# Redesigning a minibinder against a Raineyella hemerythrin domain

The target was a hemerythrin domain-containing protein from Raineyella, or possibly one domain of it.

Target sequence: MVERTIVPILEAEHQLIDEDIERFASGSISVEEFRRSMDLLRRHIYVEEAMMFPQLREAGLMMPIMVMEREHGEIWGLLDALDAEIADDSASTDVSKNLEALTTLLASHNAKEEPIVYPVTTTALSDFDAQVVKDFLASGTMPYGWTCAKAT

The site was mostly helical. A greasy stretch of M62, M63, P64, M66, V67 and M68 followed a short loop at G60 and L61, with I116 nearby and the charged R57, E58, R70 and K112 around it. The binder, a 94-residue miniprotein, faced this site with its third and fourth helices.

Starting binder sequence: RRLDRPFTEDELDELVDLAVDKPDFGPDDLPDEIRDVLRRYGDDEYPDALVESGPEFNRLYERYLAEFGGDEAAARAALREVIRQNLERYAALN

Folding the sequences together gives this model.
């Protein structure tokens, strides 16, 4: 549909994820709700690296994608740490520190990605590829066991 | 952190020449002035990112050359703009 480009959908996911991180930090949502939001963040990164970044490179955007992939690796590591720490009741101080690090990193990452990288998608993706991305964002499931390119 | 000044056309043309003629160029192949400008923003990381992009810039040159019917001047001009945009956006991201 003309009114449903990929950029607004991706930005809405940024906002939803940021809000849920804040709500979890304040005790406003459950661990289960937080994990679903972090699963959404992992799927968000999958969409970018598997379905968008290859087309951005084909359009000539190489060096900026390297920055995004590096930061995705840092985000992924924090998600892995939080997953482990939340399962361990004695790790509450580590959860607080890693949650703050995740909040800070995502704020910086999203504030740069939205004005610098996302606008290129409007010309770099064909109408067909943009529709595939939109359909995946609506109802797709990330492949089990996938990790982002710079995950360690 | 943004660039202190735009890269000059001569600097961009030197990078185009490297990508076209020696796409596997290393950090030491970068002209000293260009390497020094890049290092002000991220030590070796910025020059390394440019170096790692060399083969992809070359692939784009070859694609542009085909699109423009073998017109090397047009293909080089298209690549120059790609390189400029990569450098400016990379600096803005860091």
């Amino acid at each position: 549909m003309v009114e449903r480009t990929i950029v607004p959908i991706l930005e809405a996911e940024h906002q939803l994820i940021d809000e849920d991180i804040e709500r979890f930090a304040s005790g406003s949502i459950s661990v289960e709700e937080f994990r679903r939001s972090m699963d959404l963040l992992r799927r968000h990164i999958y969409v970018e690296e598997a379905m968008m970044f290859p087309q951005l490179r084909e359009a000539g955007l190489m060096m900026p994608i390297m920055v995004m992939e590096r930061e995705h690796g840092e985000i992924w590591g924090l998600l892995d740490a939080l997953d482990a720490e939340i399962a361990d009741d004695s790790a509450s101080t580590d959860v607080s520190k890693n949650l703050e690090a995740l909040t800070t990193l995502l704020a910086s990452h999203n504030a740069k990605e939205e004005p610098i990288v996302y606008p290129v998608t409007t010309t770099a993706l064909s109408d067909f590829d943009a529709q595939v991305v939109k359909d995946f964002l609506a109802s797709g499931t990330m492949p089990y066991g996938w990790t982002c390119a710079k995950a360690t | 952190r943004r660039l202190d000044r735009p890269f000059t056309e001569d600097e961009l043309d030197e990078l185009v020449d490297l990508a076209v003629d020696k796409p596997d160029f290393g950090p030491d192949d970068l002209p000293d002035e260009i390497r020094d400008v890049l290092r002000r923003y991220g030590d070796d990381e910025y020059p390394d990112a440019l170096v790692e992009s060399g083969p992809e810039f070359n692939r784009l040159y070859e694609r542009y050359l085909a699109e423009f019917g073998g017109d090397e001047a047009a293909a080089r001009a298209a690549l120059r703009e790609v390189i400029r945009q990569n450098l400016e956006r990379y600096a803005a991201l860091n």

All structures and binding outcomes here were computed, and none was measured. Each mutant added swaps to the current lead, the best binder up to that point, and was compared with it.

## 1. E9D + D48A

In the E9D + D48A mutant, the binder's predicted hold on the target was essentially unchanged. Neither position 9 in helix 1 nor position 48 in helix 3 made steady contact with the target, before or after. The starting design remained the current lead.

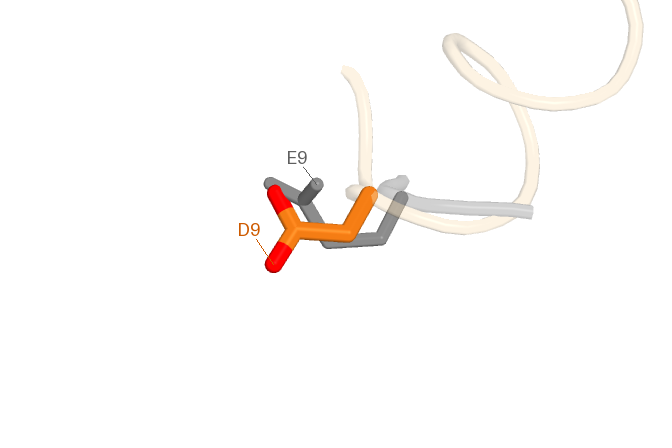
E9D, with no target residue close enough to draw; close-ups show old side chains in gray, new ones in orange and target residues in blue. These views use one predicted model apiece and draw its polar contacts as dashes; a bond that most other predictions lack is treated as absent in the text.

## 2. L87M + Y90S

Following L87M + Y90S, the complex was predicted to be less stable. In helix 4, methionine at 87 still packed against target M63. Y90 had covered both target M63 and V67, however, and the small serine reached only M63. The binder's Y46 and A49 also lost their packing, while its E45 traded target R70 for K112. Losing the ring was a plausible cause, and both swaps were dropped.

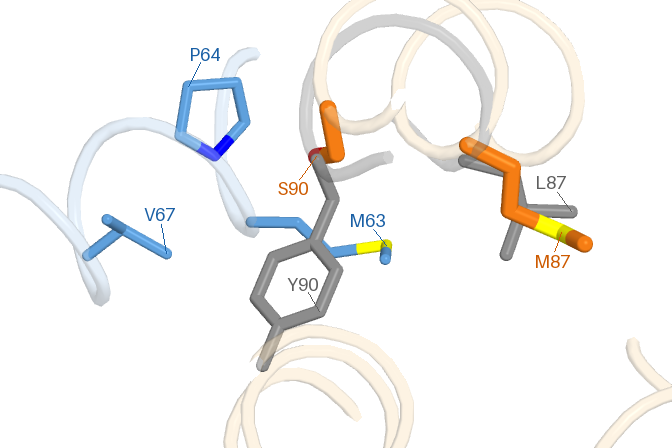
Y90S and L87M beside target M63, P64 and V67.

## 3. R2N + L93M + N94Q

The modelled grip of the R2N + L93M + N94Q mutant tightened. Position 2 lay outside the interface. Methionine at 93 touched the same target residues as leucine (P64, V67, M68, K112 and I116), without the backbone hydrogen bond to K112. At the binder's tip, Q94 only grazed target V67, whereas N94 had hydrogen-bonded to target R70. These contacts did not explain the gain, but all three swaps entered the current lead.

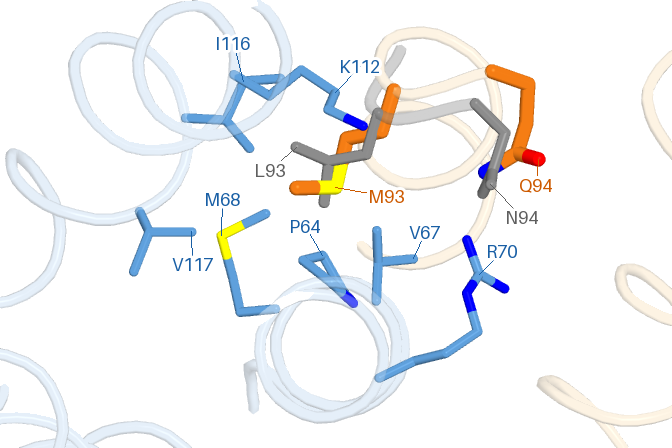
L93M and N94Q with target P64, V67, M68, R70, K112 and I116.

## 4. L60Y + Y90K

When L60Y + Y90K was introduced into the current lead, predicted binding declined sharply. Tyrosine at 60, in helix 3, kept leucine's contact with target M62 and extended to A59 and G60. Lysine at 90 still lay against target M63 and V67, but brought a charge to a nonpolar surface, which may have been costly. The binder's E52 replaced E45 as the partner of target R70, and its M93 lost target M68. Neither swap was kept.

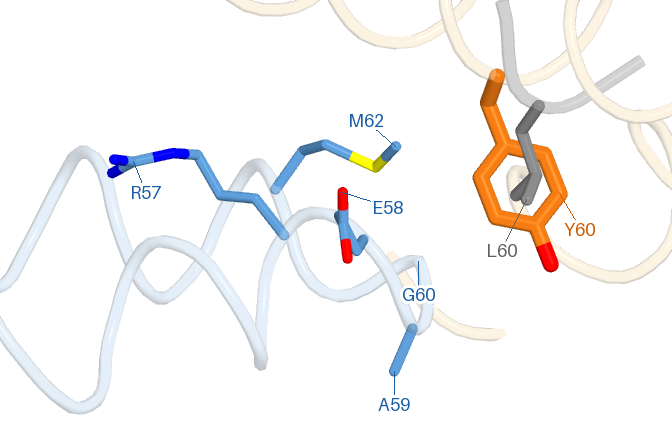
L60Y near target R57, E58, A59, G60 and M62.

## 5. Y46M + S53A + L60Y + R89L

Under Y46M + S53A + L60Y + R89L, the computed interface became stronger. M46 took over tyrosine's contact with target M63, and A53 settled against target M66, which serine had only brushed. Y60 covered target G60 as well as M62. In helix 4, L89 touched target P64 and I116, where arginine had reached just I116.

A better match between nonpolar surfaces probably helped, though no swap could be credited alone. The return of L60Y also made Y90K the likelier problem in mutant 4. All four swaps were carried forward.

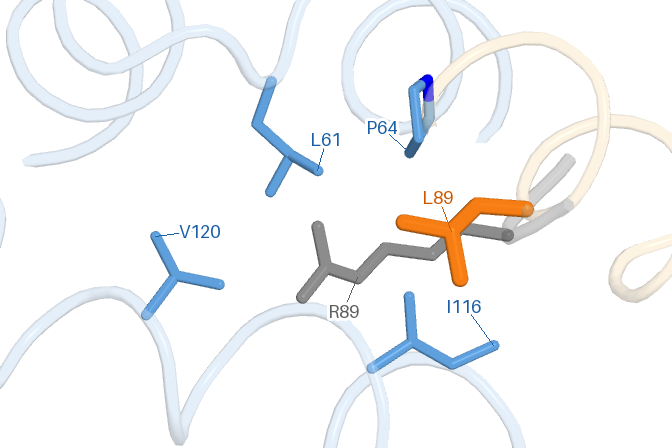
R89L among target L61, P64, I116 and V120.

## 6. E45I + Y60R

On a quick computational pass, E45I + Y60R seemed to hurt binding. Position 45 in helix 3 only skimmed target R70 with either side chain. Arginine at 60 hydrogen-bonded to the backbone of target R57 and E58 and kept M62, but gave up G60. The binder's M46 and V82 lost packing too, so the new polar contacts apparently failed to compensate. The current lead stood.

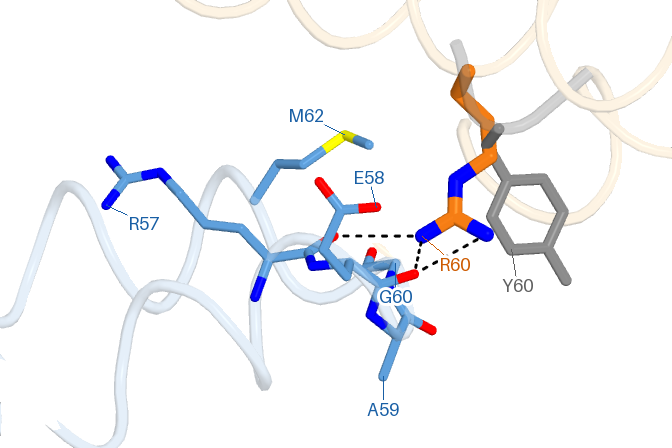
Y60R alongside target R57, E58, G60 and M62.

## 7. E45A + A49V

With E45A + A49V, the binder's expected hold on the target stayed about the same. Alanine at 45 remained at the fringe of target R70, suggesting that the glutamate contributed little. Valine at 49 packed against target M63 and M66, which alanine had barely reached, yet the pair brought no net benefit and was set aside.

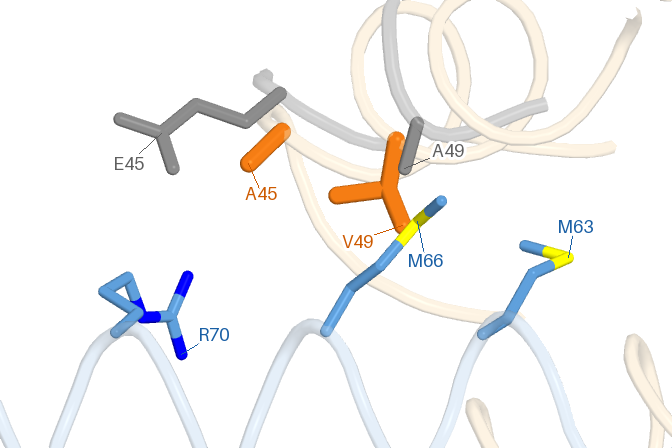
A49V and E45A facing target M63, M66 and R70.

## 8. E45D + Y90L

After E45D + Y90L, the modelled complex was less stable. D45 was as marginal to target R70 as E45 had been. Leucine at 90 retained target M63 and V67, but elsewhere the binder's M46, V82 and L89 lost target M63, G60 and P64, respectively. Being hydrophobic may not have been enough at 90, where a broad ring could help seat the binder. Both swaps were discarded.

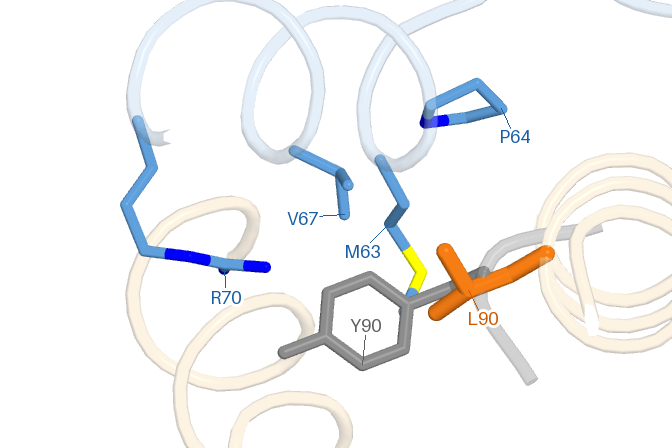
Y90L over target M63, P64, V67 and R70.

## 9. A49G + A53E + L89P

The predicted grip of the A49G + A53E + L89P mutant loosened drastically. No reliable bound structure emerged, so the new contacts were unknown. Glycine at 49 could have destabilized helix 3, glutamate put a charge where A53 had met target M66, and proline could have distorted helix 4 opposite target P64 and I116. None was retained.

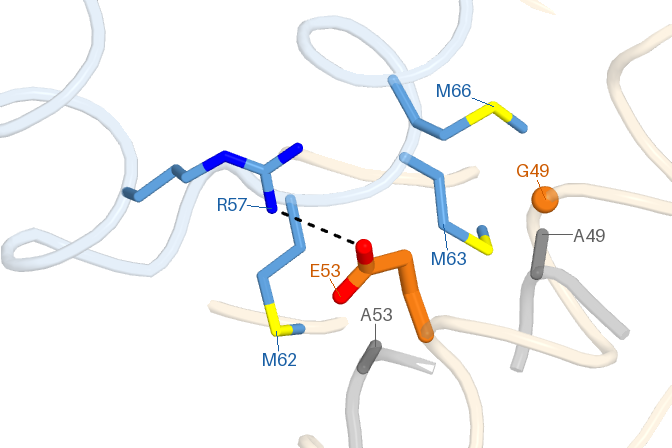
A53E and A49G with target R57, M62, M63 and M66.

## 10. A49Q + L50R + Y60A

When A49Q + L50R + Y60A went into the current lead, computed binding declined. Q49 and R50 made no steady contact, whereas L50 had packed against target M63. Alanine at 60 lost target G60 and scarcely reached M62. A new salt bridge from the binder's E52 to target R70 apparently could not make up for the thinner nonpolar face of helix 3, and the mutant was dropped.

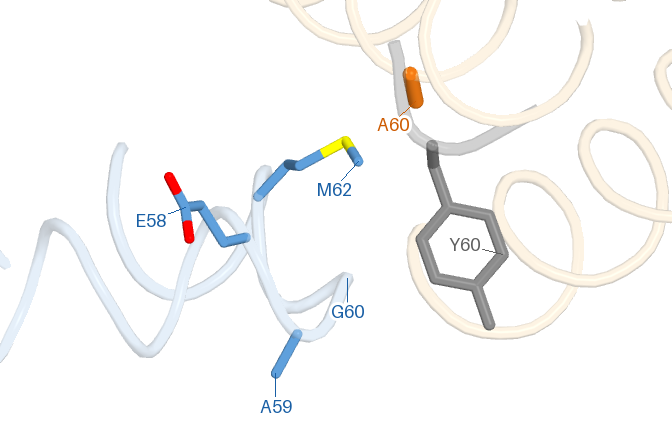
Y60A opposite target E58, A59, G60 and M62.

## 11. E45K + F57Y + Y90E

Under E45K + F57Y + Y90E, the predicted interface became far weaker. The binder could not be placed with confidence, leaving only chemistry as a guide. Lysine at 45 might have repelled target R70, and tyrosine added a hydroxyl where F57 had met target M62 and M63. Glutamate at 90, like lysine earlier, put a charge where the ring had covered target M63 and V67. The current lead stayed.

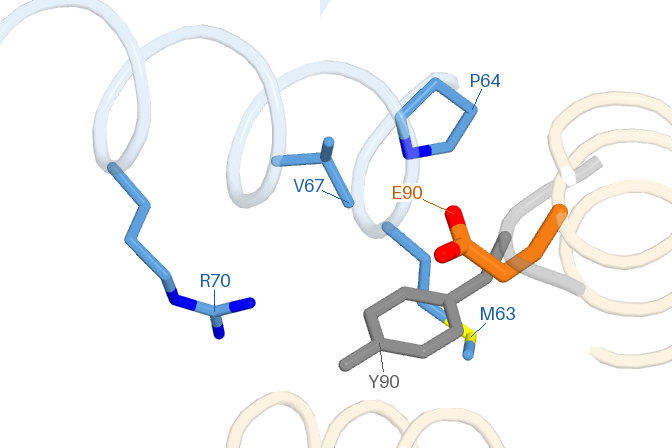
Y90E with target M63, P64, V67 and R70.

## 12. V16A + M93L

At first look, V16A + M93L seemed neutral for predicted binding. Position 16 in helix 1 was off the interface, and leucine at 93 matched methionine's contacts with target P64, V67, M68, K112 and I116. Either side chain appeared to fit, which cast doubt on L93M as the source of the gain in mutant 3. The current lead kept V16 and M93.

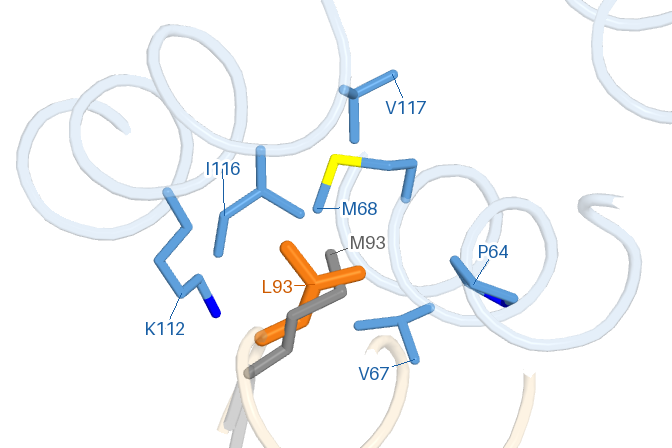
M93L against target P64, V67, M68, K112 and I116.

## 13. A53T + M93F

In the A53T + M93F mutant, the binder's modelled hold was weaker. Threonine at 53 touched target M62 and M63 in place of M66. Phenylalanine at 93 kept methionine's packing partners but lacked its backbone hydrogen bond to target K112, and the binder's Y60 slipped off target G60. Extra bulk at either position might have shifted the fit. Neither swap was adopted.

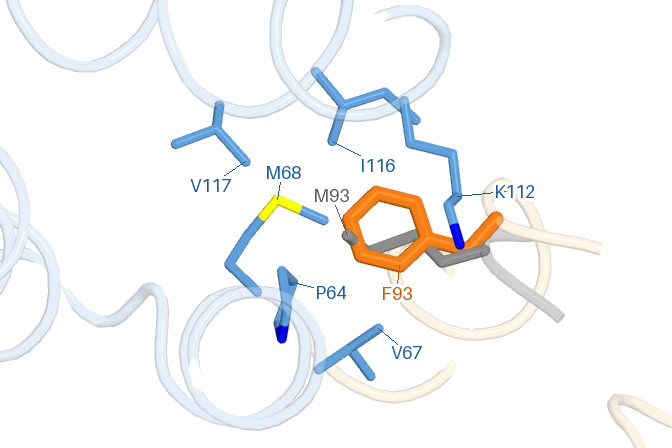
M93F surrounded by target P64, V67, M68, K112 and I116.

## 14. E52D + L87Q

Following E52D + L87Q, the computed complex was much less stable. Aspartate at 52 in helix 3 stayed against target M66 and added a salt bridge to target K150. Glutamine at 87 all but lost leucine's contact with target M63. A polar amide was probably a poor partner for that methionine, and the pair was dropped.

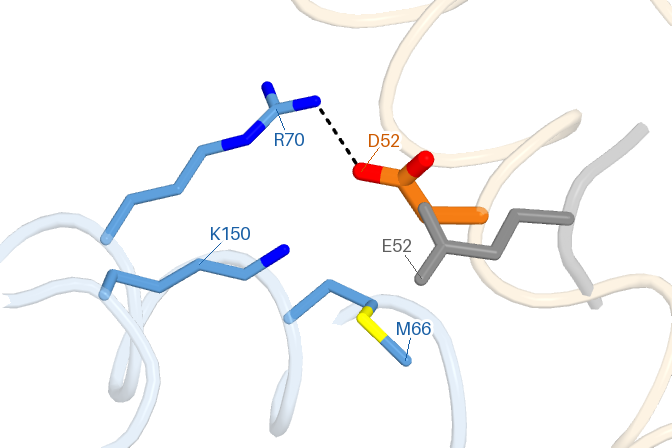
E52D near target M66, R70 and K150.

## 15. E52D + F57M

The expected grip of the E52D + F57M mutant tightened. This time D52 had no steady contact, giving up target M66, and methionine at 57 kept target M62 but not M63. Meanwhile, the binder's M46 picked up target M66 and its Y60 hydrogen-bonded to the backbone of target R57. The flexible methionine may have let helix 3 settle better, though the swaps were not separated. Both joined the current lead, and the result pointed to L87Q as the liability in mutant 14.

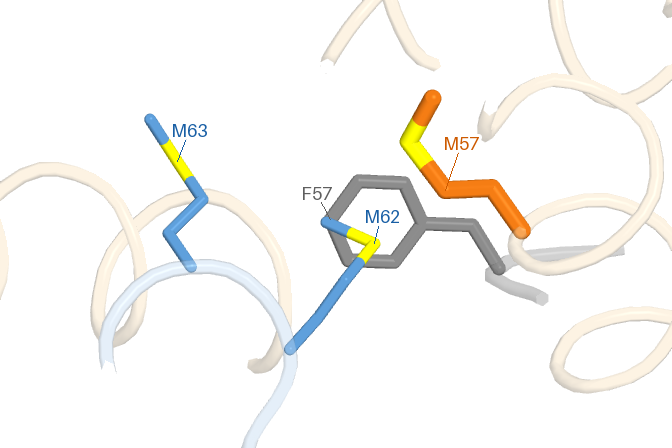
F57M next to target M62 and M63.

## 16. D43L + L87Q

When D43L + L87Q was added to the current lead, predicted binding fell steeply. D43, in a binder loop, had formed a salt bridge with target R70, which leucine could not supply. Neither L43 nor Q87 made steady contact, and the binder's M46 and L50 also came off target M63. Both the charge pair and the packing around that methionine were gone, and the swaps were not kept.

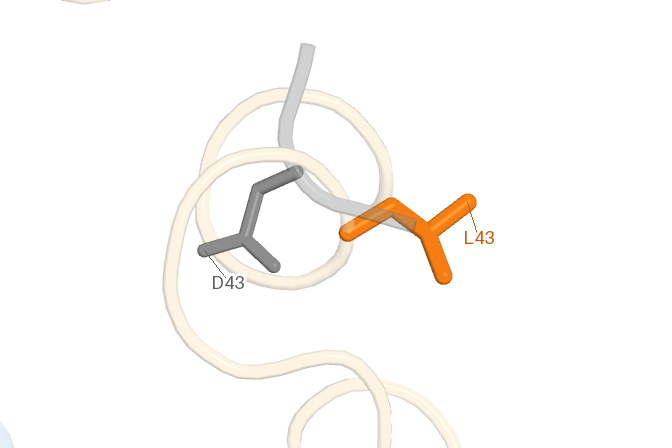
D43L, with the old binder laid onto the new pose and no target residue close enough to draw.

## 17. D43I + E45Y

Under D43I + E45Y, the modelled interface became much weaker. Neither new side chain held on to the target, the salt bridge to target R70 vanished, and the binder's M46 lost target M63 and M66. Since position 45 had tolerated alanine, the missing aspartate was the likelier cause, perhaps because it had pinned this end of helix 3. The current lead was retained.

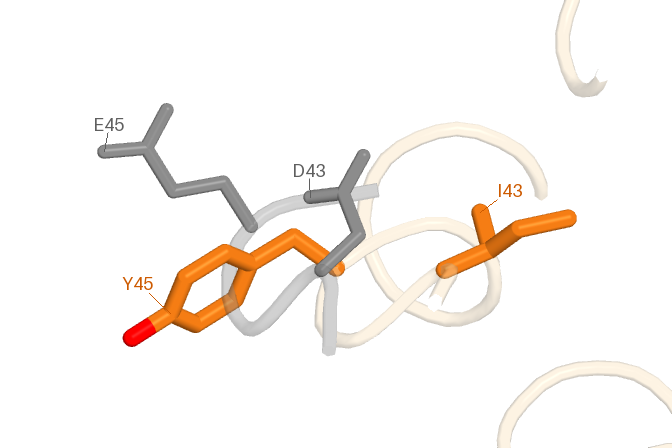
D43I and E45Y, with the old binder laid onto the new pose and no target residue near enough to show.

## 18. E56K + L87N

On a quick pass, E56K + L87N seemed to hurt predicted binding badly. No trustworthy bound structure was found. E56 in helix 3 had paired with target R57 and packed against target M62, so lysine could have turned attraction into repulsion. Asparagine at 87 again took a nonpolar partner away from target M63. Both swaps were dropped.

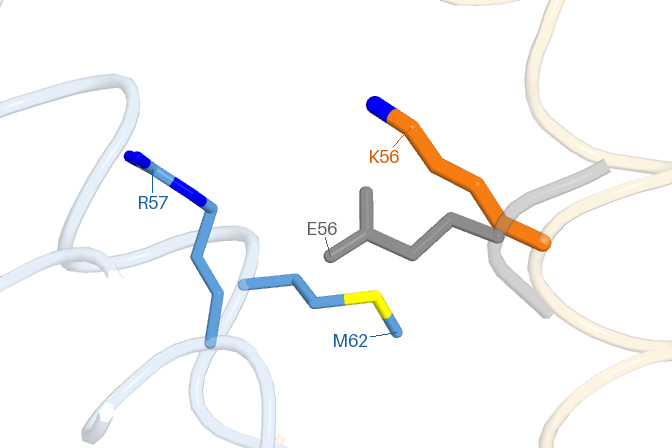
E56K with target R57 and M62.

## What this target wants from a binder

The best design overall was mutant 15, carrying R2N + Y46M + E52D + S53A + F57M + L60Y + R89L + L93M + N94Q. It was predicted to bind far better than the start, with a confidently modelled interface.

Final binder sequence: RNLDRPFTEDELDELVDLAVDKPDFGPDDLPDEIRDVLRRYGDDEMPDALVDAGPEMNRYYERYLAEFGGDEAAARAALREVIRQNLELYAAMQ

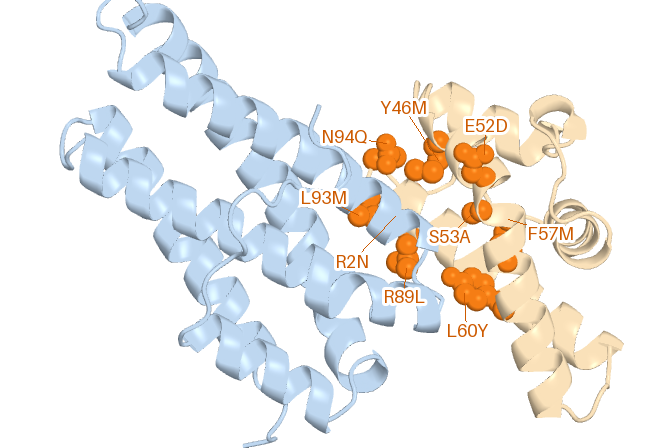
The whole final complex, with the target in pale blue, the binder in pale orange and side chains that differ from the start as orange spheres.

The predictions favored a nonpolar face over the target's methionines. The binder's M46, L50, L87 and Y90 gathered around target M63, its small A49 met M66, and its M57 met M62. Tyrosine suited position 60 beside the target's loop, leucine suited 89 against target P64 and I116, and either methionine or leucine served at 93.

Polar residues were favored where they had specific partners: binder D43 with target R70, E56 with target R57, and R63 with target E58. The binder's N86, never swapped, hydrogen-bonded to the backbone of target G60, M62 and M63.

Although the swaps always came in groups, the predictions argued against polar side chains at 50 or 87, replacing the tyrosines at 60 or 90, removing the acids at 43 or 56, and putting glycine or proline into the contacting helices.